# Nanobody variants against a DUF1508 domain-containing protein

The target, a DUF1508 domain-containing protein from Betaproteobacteria: MSASFQLKKSVDGQFYFSLRAADGLSVLRSETYTTLASARNGIESVRKNAGTESRYAFEKSANGKSYFNLKAANGQIIGSSPLYADPNGAKQAADTVRHHAATAPVHDA

The starting nanobody, numbered sequentially along its chain: QLQLVESGGGLVQAGGSMRLSCAASRNIINYEMGWHRQAPGKQRELVAKIRDDGTNYADSVKGRFTISRDNTKNTVYLQMNSLKVEDTAVYYCAAIDLETFDYYWGQGTQVTVSS

Backbone model:
């Protein structure tokens, strides 16, 4: 049981991915892309950036829930975590991405 | 399960304005809300989206369309100004649960822009 990227197509024909942890829960979701190739490039960007602590921006939602954005070197957000009730959830999700994203396999939906 | 109901569509002359509404069946504060459209023979495309930290628009509608929401009414709006014939489409309200990443879609409302 290992972390994996799930590459998906939405009903509007756009592509996106999530990183699923070993427990089956998603810890990161991308924006949508118009092409499959762009979504795959997004996965590679996550792999390249996941090991760099400064690429994680920890945030609060309007009602106080915790999440993070993972950024590329140019500051563009390449994925966001789910909202968590407290900061530890977001921190653990970031740890999962940091430790596993570089080697996680890609599963096509 | 979140239900989304669009309203406000119809026939409008080119150059005119129209406001679409999307009523959600529950609180939308932890959702990313959006409007998509599908013209005849085309793929559905994102028009606009909104969450706590901002909005995003398709290039084809920037400066003409404005997305907004009223969390106290669980409603999202799309103000469409300077309408063009190419804006003719079925417009769909969409939501992403930011806690689970589940997607929800409305049934759509027809907007027809005549010259």
């Amino acid at each position: 049981m290992s972390a994996s990227f799930q590459l998906k197509k939405s009903v509007d024909g756009q592509f996106y991915f999530s990183l699923r942890a070993a427990d089956g829960l998603s810890v990161l979701r991308s924006e949508t892309y118009t092409t499959l190739a762009s979504a795959r490039n997004g996965i590679e960007s996550v792999r390249k950036n996941a090991g760099t602590e400064s690429r994680y921006a920890f945030e609060k939602s309007a009602n106080g829930k915790s999440y993070f954005n993972l950024k590329a070197a140019n500051g563009q957000i390449i994925g966001s975590s789910p909202l968590y009730a407290d900061p530890n959830g977001a921190k653990q999700a970031a740890d999962t991405v940091r430790h596993h994203a570089a080697t996680a396999p890609v599963h096509d939906a | 399960q979140l239900q989304l109901v669009e309203s406000g569509g119809g026939l409008v002359q080119a150059g005119g304005s129209m406001r679409l509404s999307c009523a959600a069946s529950r609180n939308i504060i932890n959702y990313e809300m959006g409007w998509h459209r599908q013209a005849p023979g085309k793929q559905r495309e994102l028009v606009a989206k909104i969450r706590d930290d901002g909005t995003n628009y398709a290039d084809s509608v920037k400066g003409r369309f404005t997305i907004s929401r009223d969390n106290t009414k669980n409603t999202v709006y799309l103000q469409m100004n300077s309408l063009k014939v190419e804006d003719t489409a079925v417009y769909y309200c969409a939501a992403i649960d930011l806690e689970t990443f589940d997607y929800y879609w409305g049934q759509g409302t027809q907007v027809t822009v005549s010259s």

Every structure and outcome here reflects how a prediction model saw the interface, and none was measured in a lab.

## Round 1: F101W

Replacing F101 in the binder's CDR3 loop with tryptophan sent computed binding down. The phenylalanine had nestled against the target's S26, R29, S81 and P82, whereas the variant could not be placed reliably. The larger ring may have been too bulky for that site. The starting design remained the reference, the best so far and the basis for the next round.

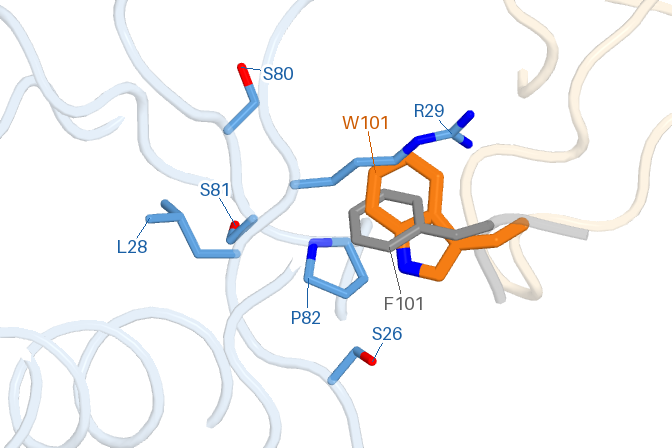
F101W near the target's S26, R29, S81 and P82, with the old side chain gray, the new one orange and target residues blue. Here and below, any dashes link polar atoms that lie close in one sampled model; the text goes by what most predictions agree on, which may be fewer bonds.

## Round 2: Y103M

With Y103M, also in CDR3, computed binding held about level. The tyrosine had touched the target's Y16 and hydrogen-bonded to its R29. Methionine found no lasting partner, and a hydrogen bond from binder H36 to target D12 also disappeared. Those contacts were apparently dispensable, but the replacement was not kept.

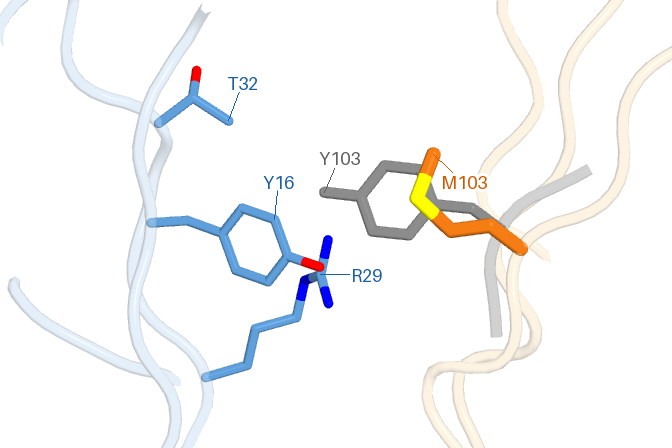
Y103M beside the target's Y16, R29 and T32.

## Round 3: D53R and F101Y

Pairing D53R in CDR2 with F101Y drove computed binding far down. D53 had only grazed the target's Y67, while F101 had been well engaged. The variant's position was uncertain, and this round could not separate the charge reversal from the added hydroxyl.

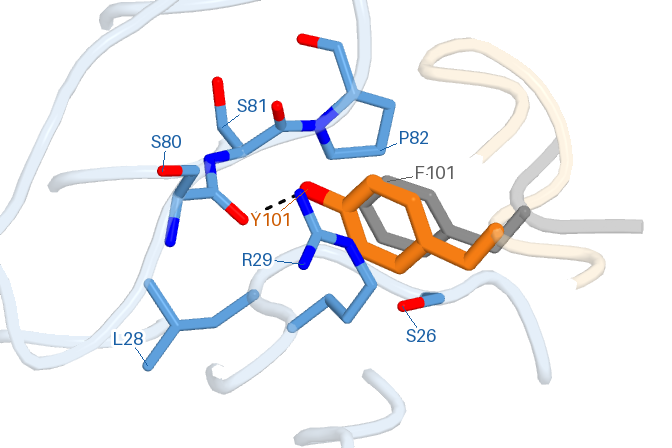
F101Y with the target's S26, R29, S81 and P82.

## Round 4: F101M

Computed binding went down when F101 became methionine. No dependable arrangement emerged for the complex. Methionine is hydrophobic but flexible, so it may have been a poor substitute for a flat ring against the target's R29 and P82.

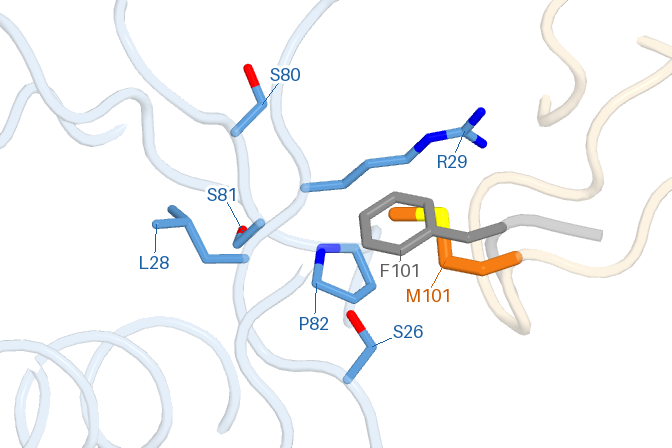
F101M among target residues S26, R29, S81 and P82.

## Round 5: F101Q

Glutamine at the same position, F101Q, took computed binding down sharply. The model could not settle on how this variant sat. Glutamine is close to methionine in size but polar, so the steeper fall suggested that this part of the target preferred a nonpolar side chain.

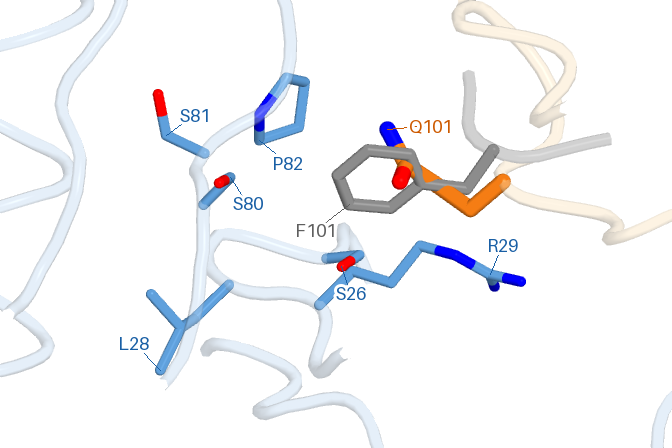
F101Q next to the target's S26, L28, R29 and P82.

## Round 6: I29V and K49S

The combination of I29V in CDR1 and K49S in CDR2 lowered computed binding. In the reference, I29 rested against the target's N63, and K49 formed a salt bridge with its E31. Valine has less reach and serine has no charge, so either could have mattered, but there was no trustworthy structure to check.

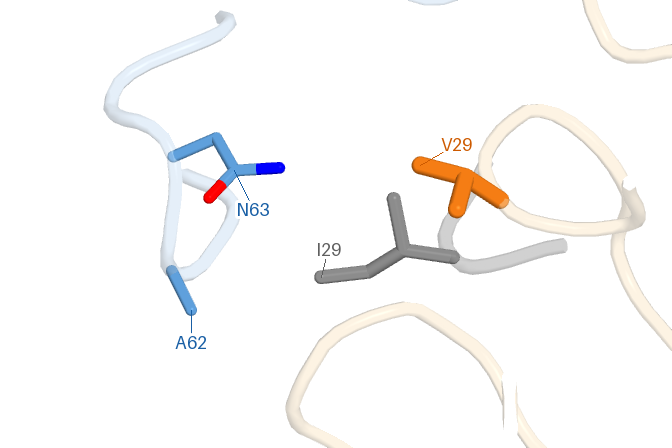
I29V alongside the target's A62 and N63.

## Round 7: N30S

Changing N30 in CDR1 to serine brought computed binding down. The asparagine had leaned on the target's K65 and L83. Serine may have been too short to do the same, although the variant's own contacts were unresolved.

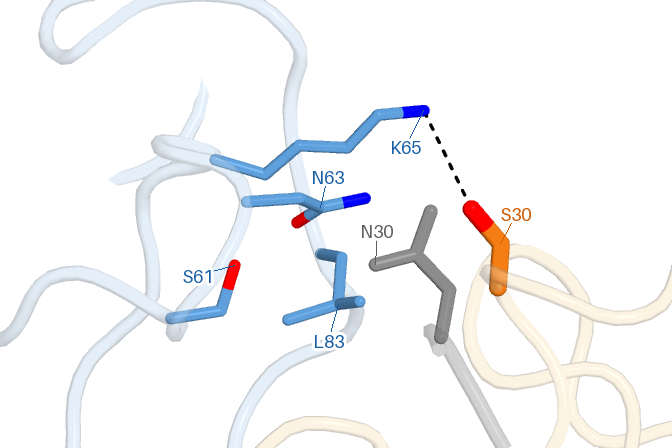
N30S with target residues S61, N63, K65 and L83.

## Round 8: E99D

After the CDR3 replacement E99D, computed binding went down steeply. E99 had lain against the target's K65 and L83, forming a salt bridge with the lysine. The variant could not be positioned with confidence. Because aspartate keeps the charge but is one carbon shorter, reach was probably important here.

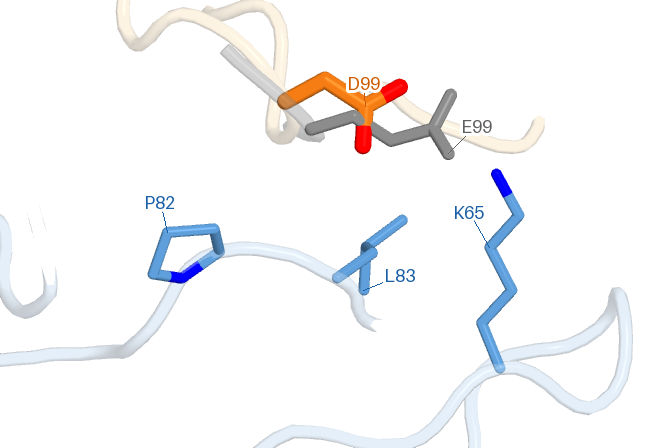
E99D near the target's K65, P82 and L83.

## Round 9: N30I and F101V

Together, N30I and F101V produced a large drop in computed binding. One put a branched hydrocarbon where an amide had met the target's K65 and L83, and the other removed the ring beside its R29 and P82. Both were plausible causes, and the modelled complex was too uncertain to distinguish them.

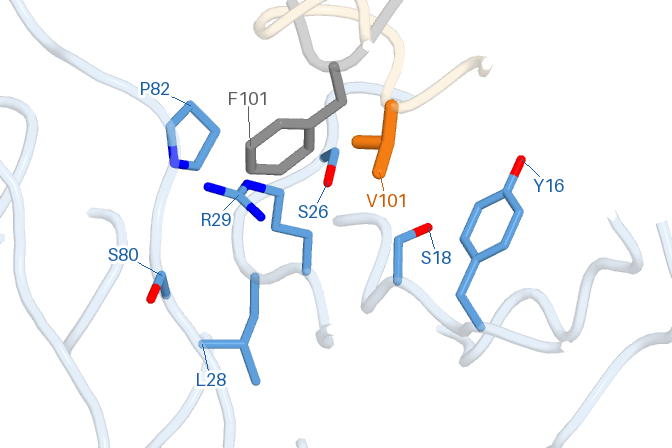
F101V with target residues including Y16, S26, R29 and P82.

## Round 10: L98W

Computed binding fell with L98W in CDR3. The leucine had sat against the target's L83, and their backbones had shared a hydrogen bond. Tryptophan can make the same backbone bond, but its bulk may have prevented a close approach. No clear binding geometry was available to confirm this.

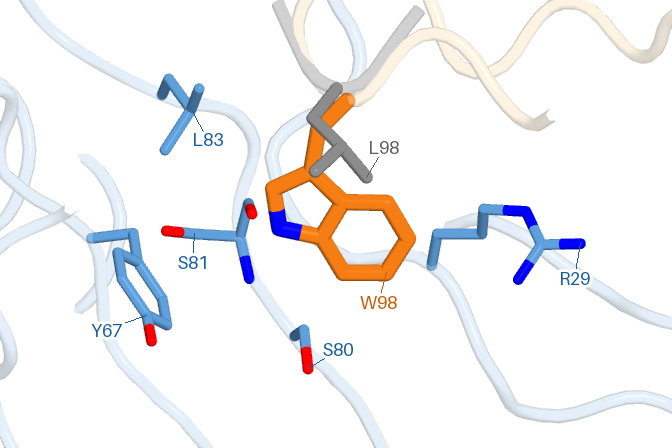
L98W amid the target's R29, Y67, S80, S81 and L83.

## Round 11: I29V and D52E

When I29V was combined with D52E in CDR2, computed binding went down. I29 had contacted the target's N63, while D52 had touched its A62 and hydrogen-bonded to that residue's backbone. Shortening one side chain or lengthening the other could have spoiled the fit to this target loop, though the variant's placement was unclear.

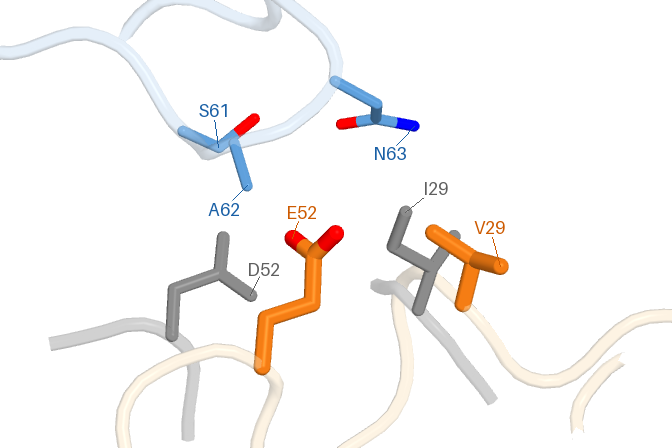
D52E and I29V by the target's S61, A62 and N63.

## Round 12: D52Q and F101H

The pair D52Q and F101H pushed computed binding far down. Glutamine changed both length and charge opposite the target's A62, and histidine offered a smaller, more polar ring to the site around its R29 and P82. Neither effect was isolated, and no convincing complex emerged. The starting design was still the reference.

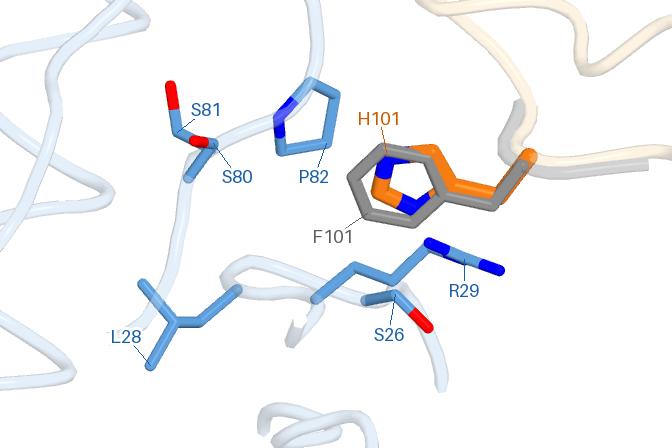
F101H, with the variant overlaid on the earlier design's pose, near the target's S26, R29, S81 and P82.

## Round 13: D53Y and I96L

With D53Y in CDR2 and I96L in CDR3, computed binding went up. I96 had only brushed the target's R29, but leucine settled against it. Y53 lightly touched the target's Y67, as the aspartate had, and also skimmed its E31. Meanwhile, the hydrogen bonds from binder H36 to target D12 and from binder Y103 to target R29 were lost.

Leucine's different branching may have suited the long arginine side chain, but neither replacement was tested alone. Both were carried forward in the new reference.

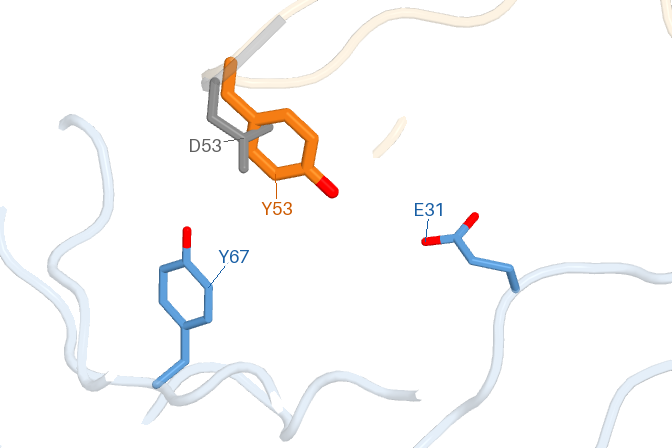
D53Y with the target's E31 and Y67.

## Round 14: F101Y

Made alone on the new reference, F101Y moved computed binding down. Both rings lay against the target's S26, R29 and P82, so the contacts did not explain the loss. Perhaps the hydroxyl was poorly accommodated there.

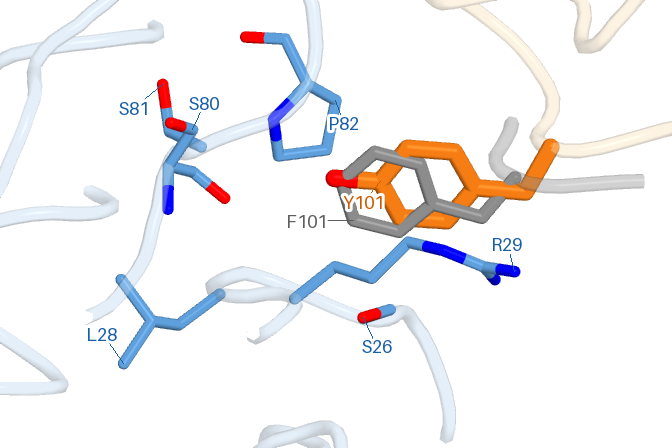
F101Y beside target residues S26, L28, R29 and P82.

## Round 15: D52I

Computed binding declined when D52 became isoleucine. The new side chain met the target's Y67, but the hydrogen bond to the backbone of its A62 was gone. A hydrophobic contact apparently did not make up for that polar link, and D52 stayed.

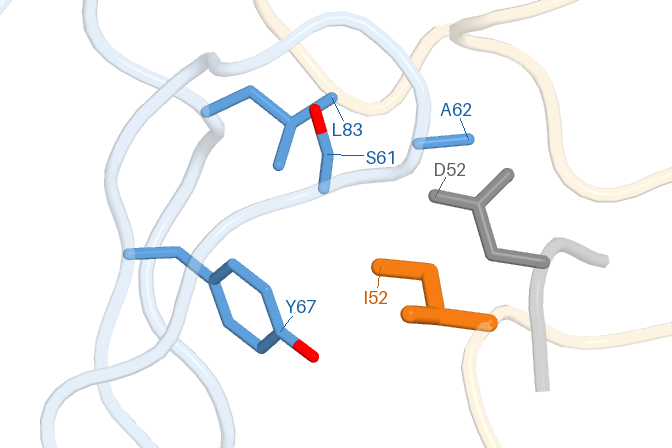
D52I near the target's S61, A62, Y67 and L83.

## Round 16: N30D

The CDR1 replacement N30D sent computed binding up. Aspartate preserved the contacts with the target's K65 and L83, adding a salt bridge to that lysine and a hydrogen bond to its N63. Elsewhere, binder R44 regained contact with target D12. The likely advantage was a negative charge beside the lysine with almost no change in shape. This variant became the reference.

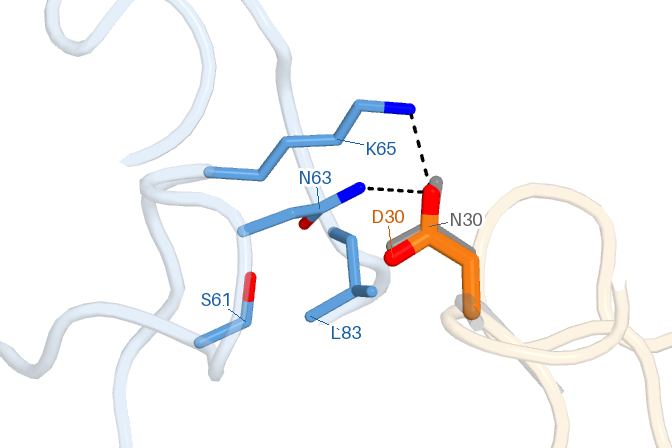
N30D among the target's S61, N63, K65 and L83.

## Round 17: G54R

Putting arginine into CDR2 with G54R raised computed binding. The glycine had made no consistent contact, and the arginine only just reached the target's Y67. However, the binder's neighbouring Y53 now rested on target A62, so the benefit may have come indirectly, through a shift in the loop. The replacement was kept.

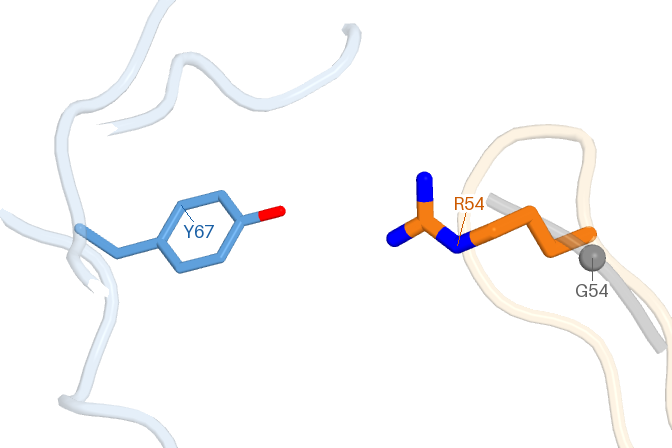
G54R next to the target's Y67.

## The final design

The best design came from round 17 and carried N30D, D53Y, G54R and I96L: QLQLVESGGGLVQAGGSMRLSCAASRNIIDYEMGWHRQAPGKQRELVAKIRDYRTNYADSVKGRFTISRDNTKNTVYLQMNSLKVEDTAVYYCAALDLETFDYYWGQGTQVTVSS

Its computed binding was far above that of the start, and its interface was predicted with moderate confidence.

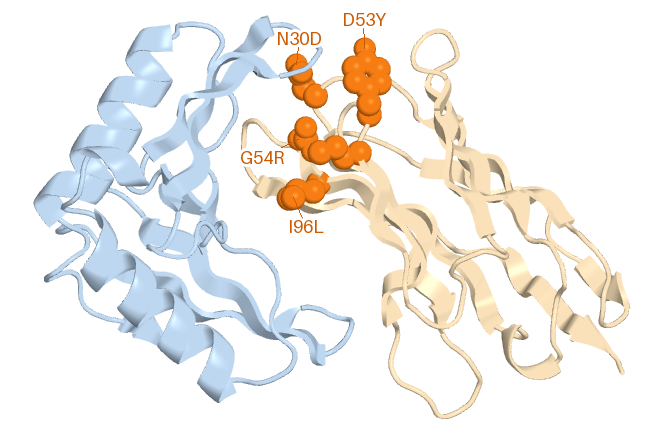
The whole final complex, with the target pale blue, the binder pale orange and side chains that differ from the start as orange spheres.

## What this target wants from a binder

In CDR3, the predictions favored phenylalanine at 101, against the target's S26, R29, S81 and P82. They also preferred leucine to tryptophan at 98, where the binder's backbone paired with target L83. Around the target's K65, they favored two acids of particular lengths: glutamate at binder position 99 and aspartate at 30.

In CDR2, the preferred residue at 52 was aspartate, hydrogen-bonded to the backbone of target A62. The binder's Y53 and L96 were favored as a pair, and R54 helped despite little direct contact. Binder I29 against target N63 and binder K49 opposite target E31 seemed worth keeping, though both were changed only in combinations. The binder's Y103, by contrast, tolerated methionine.

The predictions argued against larger, more flexible or more polar side chains at binder position 101, extra bulk at 98, shorter side chains at 30 or 99, and trading the hydrogen bond at 52 for a hydrophobic contact.